# Side-chain swaps in a minibinder against a CoA-binding protein

The starting design is a 74-residue minibinder that lays two helices against a CoA-binding protein from Balneolales. All structures and binding effects here are computed, not measured.

Target: MRATKELSKETDQVEQLLEKVQTIAVVGISRNRHRDSQYVARYLQNAGYKVVPVNPAADEILGEKSYPDLQSIPFPVDVVDIFRRPEDIPEVVDEALSINPKVIWLQLGTGDHPEEREKAASKNITFVQKRCIKVDHQFLIRPKKEKQAS

Starting binder: QKEELEEELSFILLFMFFLADFFFKFLKKAKLSREEWIEYYALFLLLMDLMAEKFAKFREALEEEEEEEEEEEQ

Structure prediction before any mutation:
């Protein structure tokens, strides 16, 4: 069971990574604008990140070329942001590990994956789960940008 | 029915983000220190995780049977 102090330390790490990353692949992004995956991807795009959709059923999402898998992306990816079912996560994480991102991020509702966390740790890849990247950016990054602009 | 379930799922997703927006605006007005901000945000994260766990059951049912088919058929 996570204590709030432990969660606060993780939050500091998340804040720092969100300030440094640029290219975010979004795996399991839906074409349906009413799904959380597209809402989050739109938010990230509006926040200035390069969003790379990964959905084999689409050619384009949010004005960006959609790739059928992570391995077909022809440039480095900083964050792999994953919206998939809990049972799919082991396979998707193995794919994500193969492209050596800085961060693997499991969105809310994907379950708890201690084994995949260990795999990422063995490759010095930051593993985040049980958080939403949009909400983290909203609470951790936007207030700083607003203070800087005033 | 499928249509009603999809509408309820959309509402829940919108509600979660509405709640985040509301809480964010509320915390901004309180003019908290960083330590206080992180503490309240940590409590909110626990709530979001709980809601997402409950939500995952509905999401799984919809994804397995409807979303890609509906987009392709329409």
């Amino acid at each position: 069971m996570r204590a709030t102090k432990e969660l606060s330390k993780e939050t500091d790490q998340v804040e720092q990574l969100l300030e440094k990353v640029q290219t975010i692949a979004v795996v399991g992004i839906s074409r349906n604008r009413h799904r959380d995956s597209q809402y989050v991807a739109r938010y990230l795009q509006n926040a200035g990140y390069k969003v790379v959709p990964v959905n084999p059923a689409a050619d384009e999402i949010l004005g960006e070329k959609s790739y059928p898998d992570l391995q077909s992306i022809p440039f480095p990816v900083d964050v792999v942001d994953i919206f998939r079912r809990p049972e799919d996560i082991p396979e998707v994480v193995d794919e994500a590990l193969s492209i050596n991102p800085k961060v693997i991020w499991l969105q809310l509702g994907t379950g708890d994956h201690p084994e995949e966390r260990e795999k990422a740790a063995s490759k010095n890849i930051t593993f985040v789960q049980k958080r939403c990247i949009k909400v983290d950016h909203q609470f951790l990054i936007r207030p700083k940008k607003e203070k800087q602009a005033s | 029915q499928k249509e009603e379930l999809e509408e309820e799922l959309s509402f829940i997703l919108l509600f979660m983000f509405f709640l985040a927006d509301f809480f964010f605006k509320f915390l901004k007005k309180a003019k908290l220190s960083r330590e206080e901000w992180i503490e309240y945000y940590a409590l909110f994260l626990l709530l979001m995780d709980l809601m997402a766990e409950k939500f995952a059951k509905f999401r799984e049912a919809l994804e397995e049977e409807e979303e890609e088919e509906e987009e392709e058929e329409q």

Binder helix 1 sets F17 among target D36, Y39, V40, K134 and V135. Helix 2 runs past target L7, L108 and K130, and both helices touch target F139. Each step is compared with the parent sequence, the best design so far. Swaps are always in the binder, and the partners they touch belong to the target.

## Step 1

Problem: Is the target predicted to be bound less tightly after E8A+L9K+F17Y?

Solution: No, more tightly, and this becomes the parent sequence. All three lie in helix 1, where A8 and K9 make no steady contact. Y17 keeps most of the phenylalanine's partners, trading target K134 for C132. Its hydroxyl may suit this partly polar site, but no swap can be credited alone.

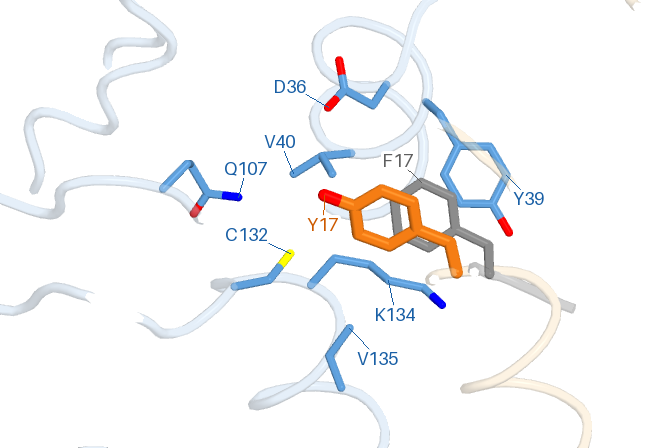
F17Y beside target D36, Y39, V40, C132 and V135, with the old side chain gray, the new one orange and target residues blue. Here and below, any dashes link polar atoms that lie close in one sampled model; some don't hold up in repeat predictions, and the text doesn't count them.

## Step 2

Problem: True or false: E6V would boost predicted affinity.

Solution: False; it stays about level, and the parent stands. Valine gives up this helix 1 glutamate's hydrogen bond to target N32, contact with H34 and salt bridge with R35. Those links seem dispensable in this parent.

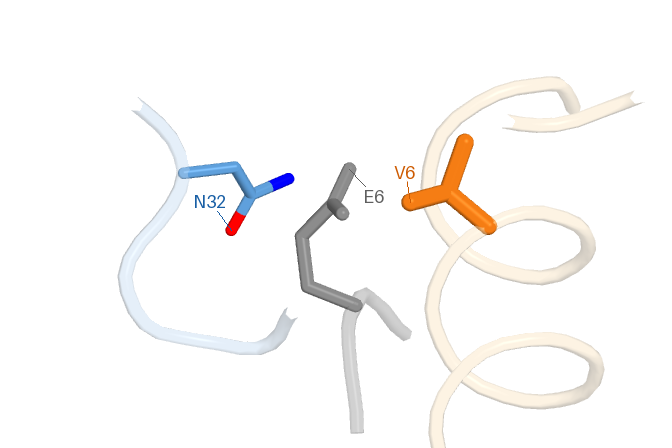
E6V near target N32, with the old binder laid onto the new pose.

## Step 3

Problem: Would you expect D49Y to destabilise the complex?

Solution: Yes, the modelled complex is greatly destabilised. In helix 2, tyrosine touches target L108 and K130 but loses the aspartate's salt bridge to K130, and binder E53 loses its own. The ring may be too bulky here.

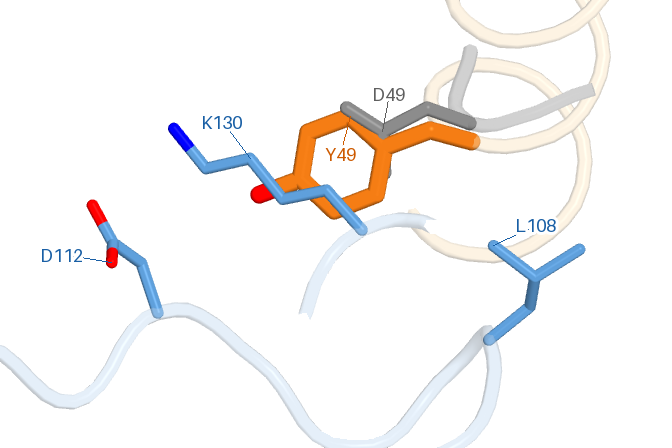
D49Y with target L108, D112 and K130.

## Step 4

Problem: Is the target predicted to be bound less tightly after E7D+L13V+L27Y?

Solution: Yes, less tightly. Along helix 1, the shorter D7 loses target H34, and Y27 loses leucine's faint touch on F139, although V13 settles against D36. The responsible swap cannot be singled out.

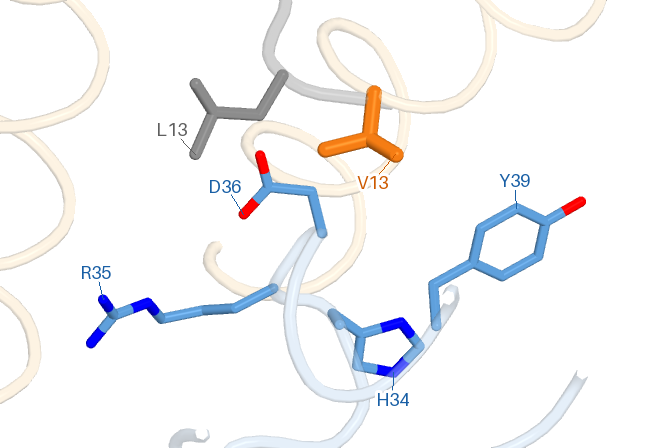
L13V with target H34, R35, D36 and Y39.

## Step 5

Problem: True or false: Y17E would boost predicted affinity.

Solution: False; it falls sharply. Glutamate forms a salt bridge with target K134, while binder D21 loses that link. The ring's contacts with D36, Y39, V40, C132 and V135 vanish, suggesting that this site needs aromatic bulk more than charge.

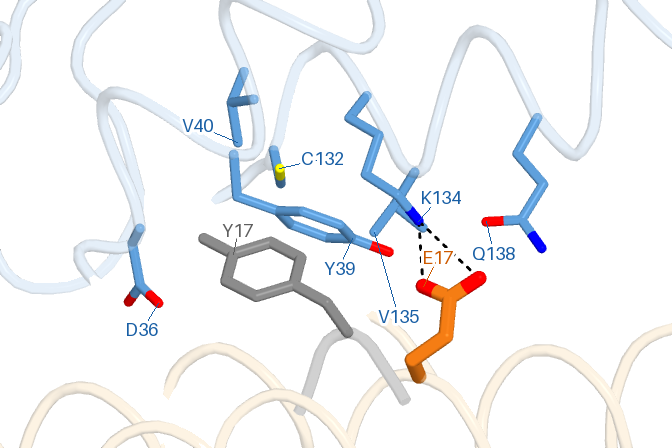
Y17E with target D36, Y39, V40, C132, K134 and V135.

## Step 6

Problem: Would you expect A56L to destabilise the complex?

Solution: No, it is likely stabilised, and A56L joins the parent sequence. Alanine makes no steady contact from this part of helix 2, whereas leucine reaches target P86 and G109, probably filling a gap with nonpolar surface.

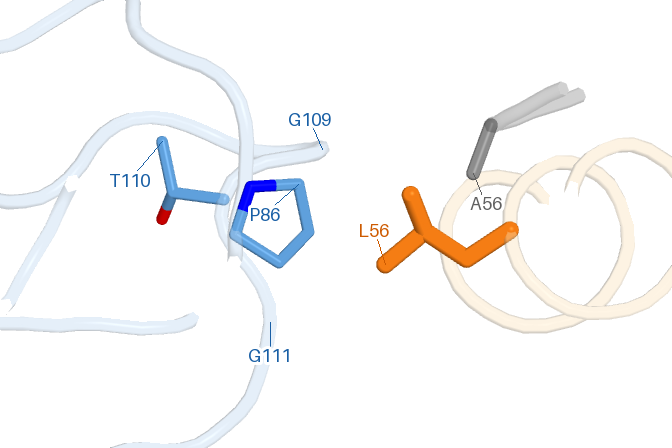
A56L with target P86, G109, T110 and G111.

## Step 7

Problem: Is the target predicted to be bound less tightly after S10Q?

Solution: No, about equally tightly, so S10 stays. Like serine, glutamine on helix 1 touches target R35 and hydrogen-bonds to the side chain and backbone of D36. Either polar residue apparently serves.

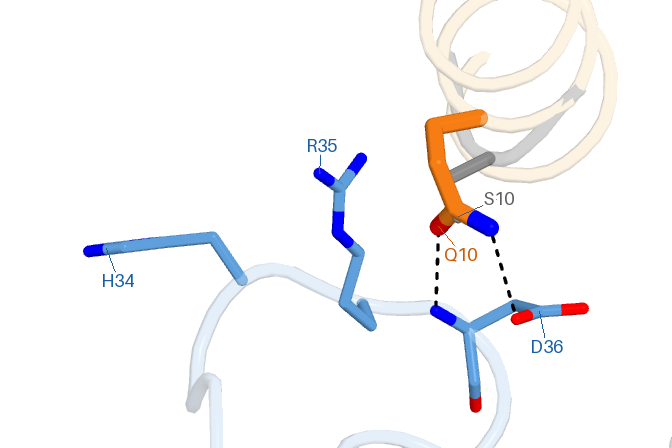
S10Q with target H34, R35 and D36.

## Step 8

Problem: True or false: E6Y would boost predicted affinity.

Solution: False; it drops steeply. In this parent, E6 forms a salt bridge with target R85, while tyrosine finds no steady partner. Binder S10, L13 and L14 also lose contacts. Since valine was tolerated earlier, lost charge alone is an incomplete explanation.

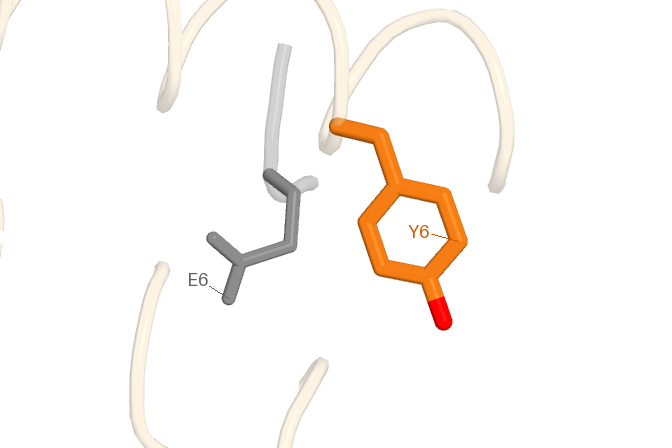
E6Y, with the old binder laid onto the new pose and no target residue close enough to draw.

## Step 9

Problem: Would you expect A20P+D21Y+I38V to destabilise the complex?

Solution: Yes, severely in the model, and the binder shifts. P20 loses alanine's contact with target V135 and may distort helix 1. Y21 forfeits the salt bridge to K134 and hydrogen bond to Q138. On helix 2, V38 still meets S8. The first two swaps are plausible causes, but neither is isolated.

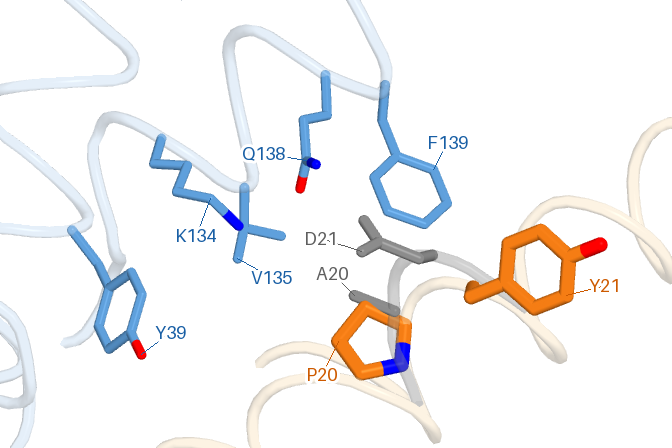
A20P+D21Y with target Y39, K134, V135, Q138 and F139.

## Step 10

Problem: Is the target predicted to be bound less tightly after A42E?

Solution: No, more tightly, and A42E enters the parent sequence. Alanine on helix 2 rests against target T4 and L7. Glutamate keeps L7 and hydrogen-bonds to S8 and T11, whose hydroxyls are natural partners for a carboxylate.

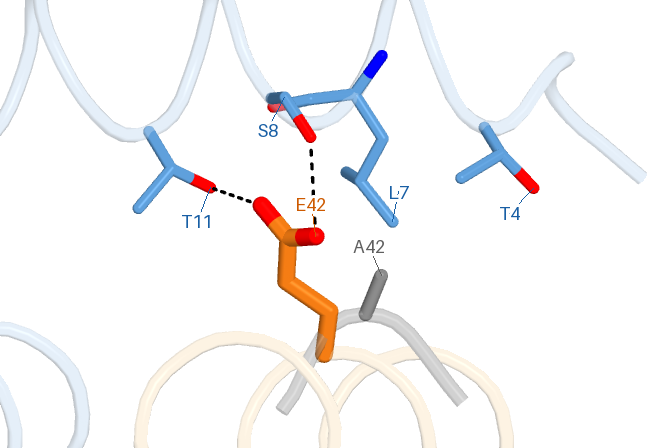
A42E with target T4, L7, S8 and T11.

## Step 11

Problem: True or false: K28R would boost predicted affinity.

Solution: False; it stays about level, so K28 remains. Both bases on helix 1 pair with target E146. Arginine also approaches the like-charged R142, apparently at little net cost.

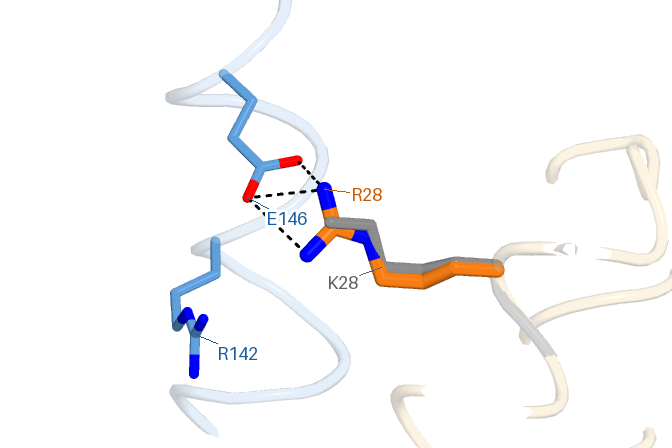
K28R with target R142 and E146.

## Step 12

Problem: Would you expect E6M to destabilise the complex?

Solution: Yes, it is likely destabilised. E6 now lies against target R85, a contact methionine does not keep. Binder K9 also loses its hydrogen bond to the backbone of target G109, so the effect may spread along helix 1.

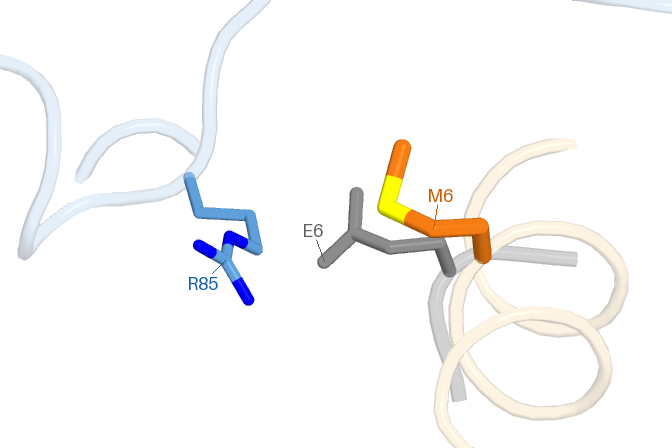
E6M near target R85.

## Step 13

Problem: Is the target predicted to be bound less tightly after L13F+F24L+L56A?

Solution: Yes, far less tightly, and the binder moves. On helix 1, F13 keeps target D36 but loses L108, while L24 keeps Q138 and F139 but loses R142 and P143. A56 surrenders P86 and G109, undoing step 6. Each loss could contribute.

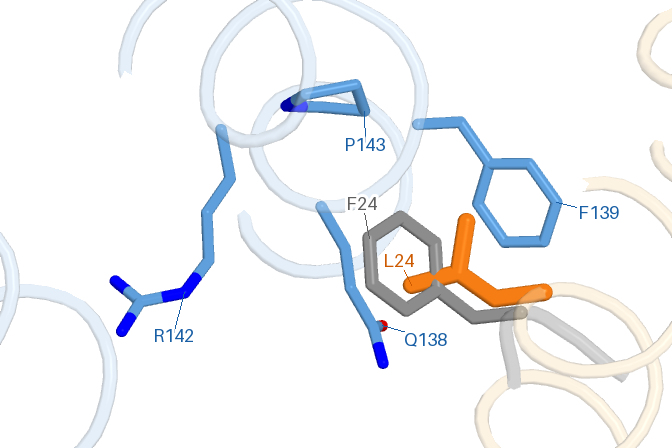
F24L with target Q138, F139, R142 and P143.

## Step 14

Problem: True or false: W37F would boost predicted affinity.

Solution: False; it barely changes, and W37 stays. Phenylalanine on helix 2 still covers target F139 and P143 but cannot make tryptophan's hydrogen bond to the F139 backbone. The ring contact seems to matter more.

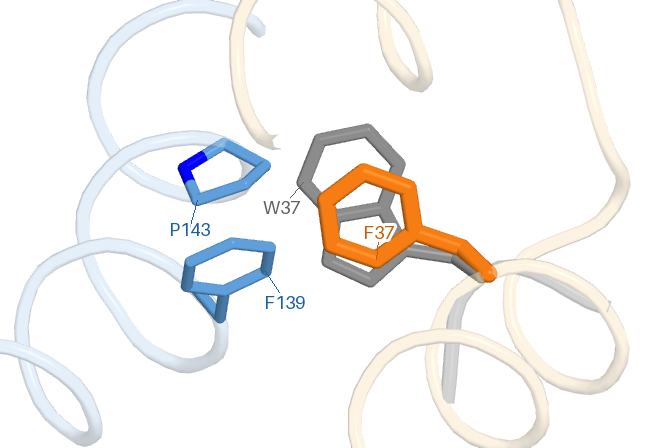
W37F with target F139 and P143.

## Step 15

Problem: Would you expect E7Q+L13R+A52N to destabilise the complex?

Solution: Yes, the predicted loss is large. Neutral Q7 loses the salt bridge to target R35, and R13 abandons D36 and L108, bringing positive charge near R35. On helix 2, polar N52 only grazes L108, where alanine sat snugly. Repulsion and poorer packing may both count.

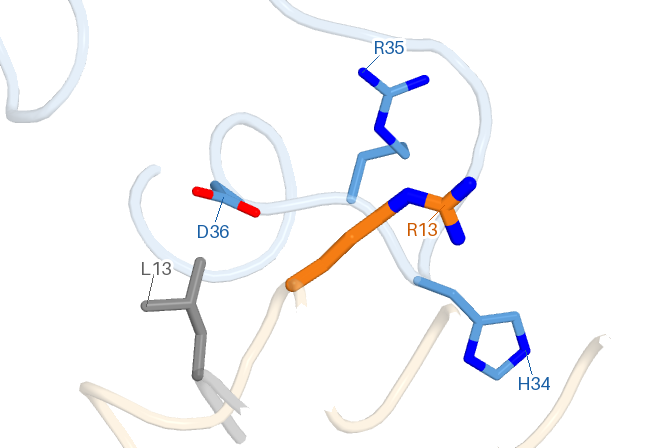
L13R with target H34, R35 and D36, the old binder laid onto the new pose.

## Step 16

Problem: With A42E now in place, is the target predicted to be bound less tightly after E6Y?

Solution: Yes, less tightly, though the drop is smaller than in step 8. Tyrosine keeps glutamate's contact with target R85, yet binder K9 loses G109, as with methionine. Long uncharged side chains here may unsettle their neighbours.

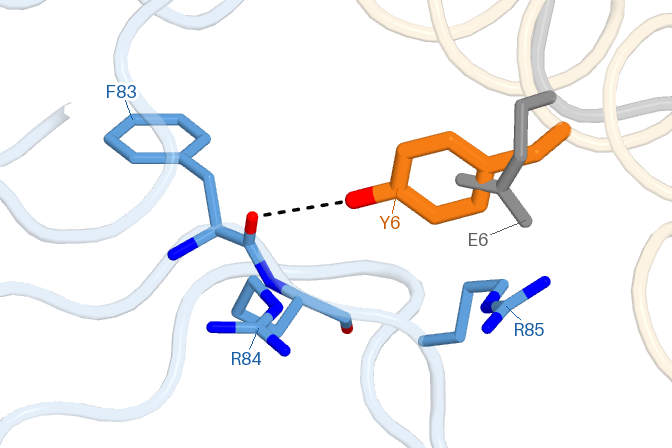
E6Y with target F83, R84 and R85.

## Step 17

Problem: True or false: F24Y would boost predicted affinity.

Solution: False; it holds roughly steady, so F24 stays. Tyrosine preserves the ring's contacts with target Q138, F139, R142 and P143 and adds a hydrogen bond to E146. That bond may do little better than bonding to water.

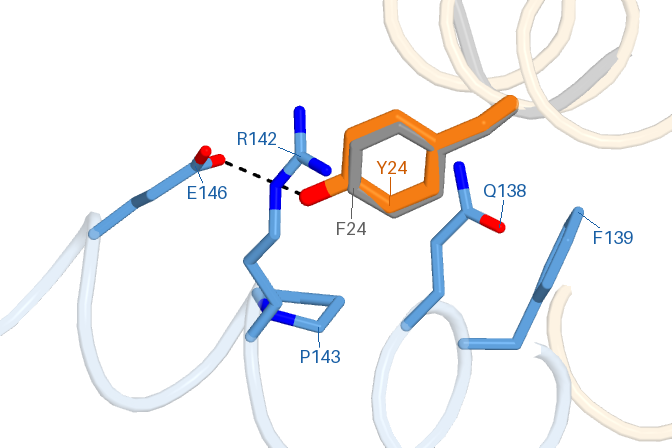
F24Y with target Q138, F139, R142, P143 and E146.

## Step 18

Problem: Would you expect D49N to destabilise the complex?

Solution: No, stability likely stays the same, and D49 is kept. Asparagine loses the salt bridges to target R2 and K130 and the contact with L108, but stays against K130 and hydrogen-bonds to its backbone. Alongside step 3, this suggests that compact polar shape matters more than charge.

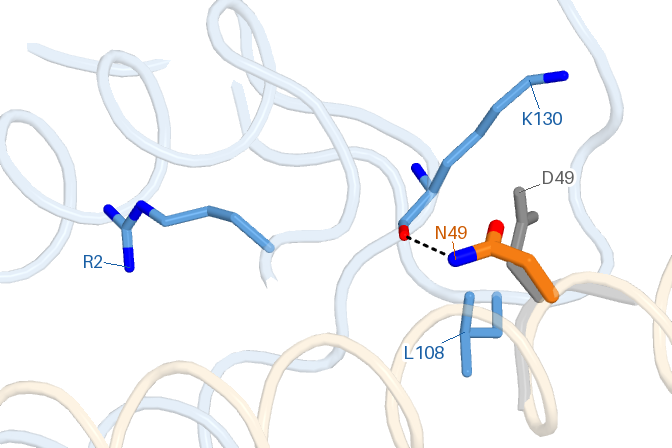
D49N with target R2, L108 and K130.

## What this target wants from a binder

The best design is the parent sequence from step 10, carrying E8A+L9K+F17Y+A42E+A56L. It is predicted to bind far better than the start, with a confidently modelled interface.

Final binder: QKEELEEAKSFILLFMYFLADFFFKFLKKAKLSREEWIEYYELFLLLMDLMAEKFLKFREALEEEEEEEEEEEQ

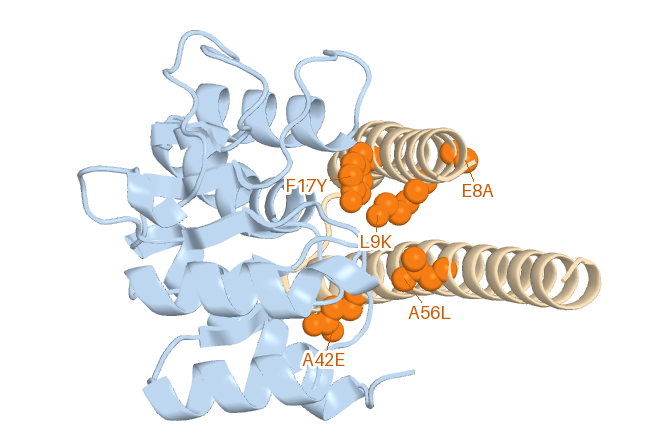
The final complex, with the target pale blue, the binder pale orange and side chains that differ from the start as orange spheres.

The predictions favor an aromatic ring at binder position 17, against target Y39, V40 and V135, and rings at 24 and 37, over target F139 and P143. Binder Y41, never swapped, also meets target V135, D136 and F139. Leucine suits position 56, beside target P86 and G109.

Among polar residues, they favor glutamate at 42 for target S8 and T11, aspartate or asparagine at 49 for K130, serine or glutamine at 10 for D36, and lysine or arginine at 28 for E146.

They disfavor glutamate at 17, tyrosine at 49, and tyrosine or methionine at 6. Keeping binder E7, L13, A20, D21 and A52 also looks prudent, though these were changed only in combination.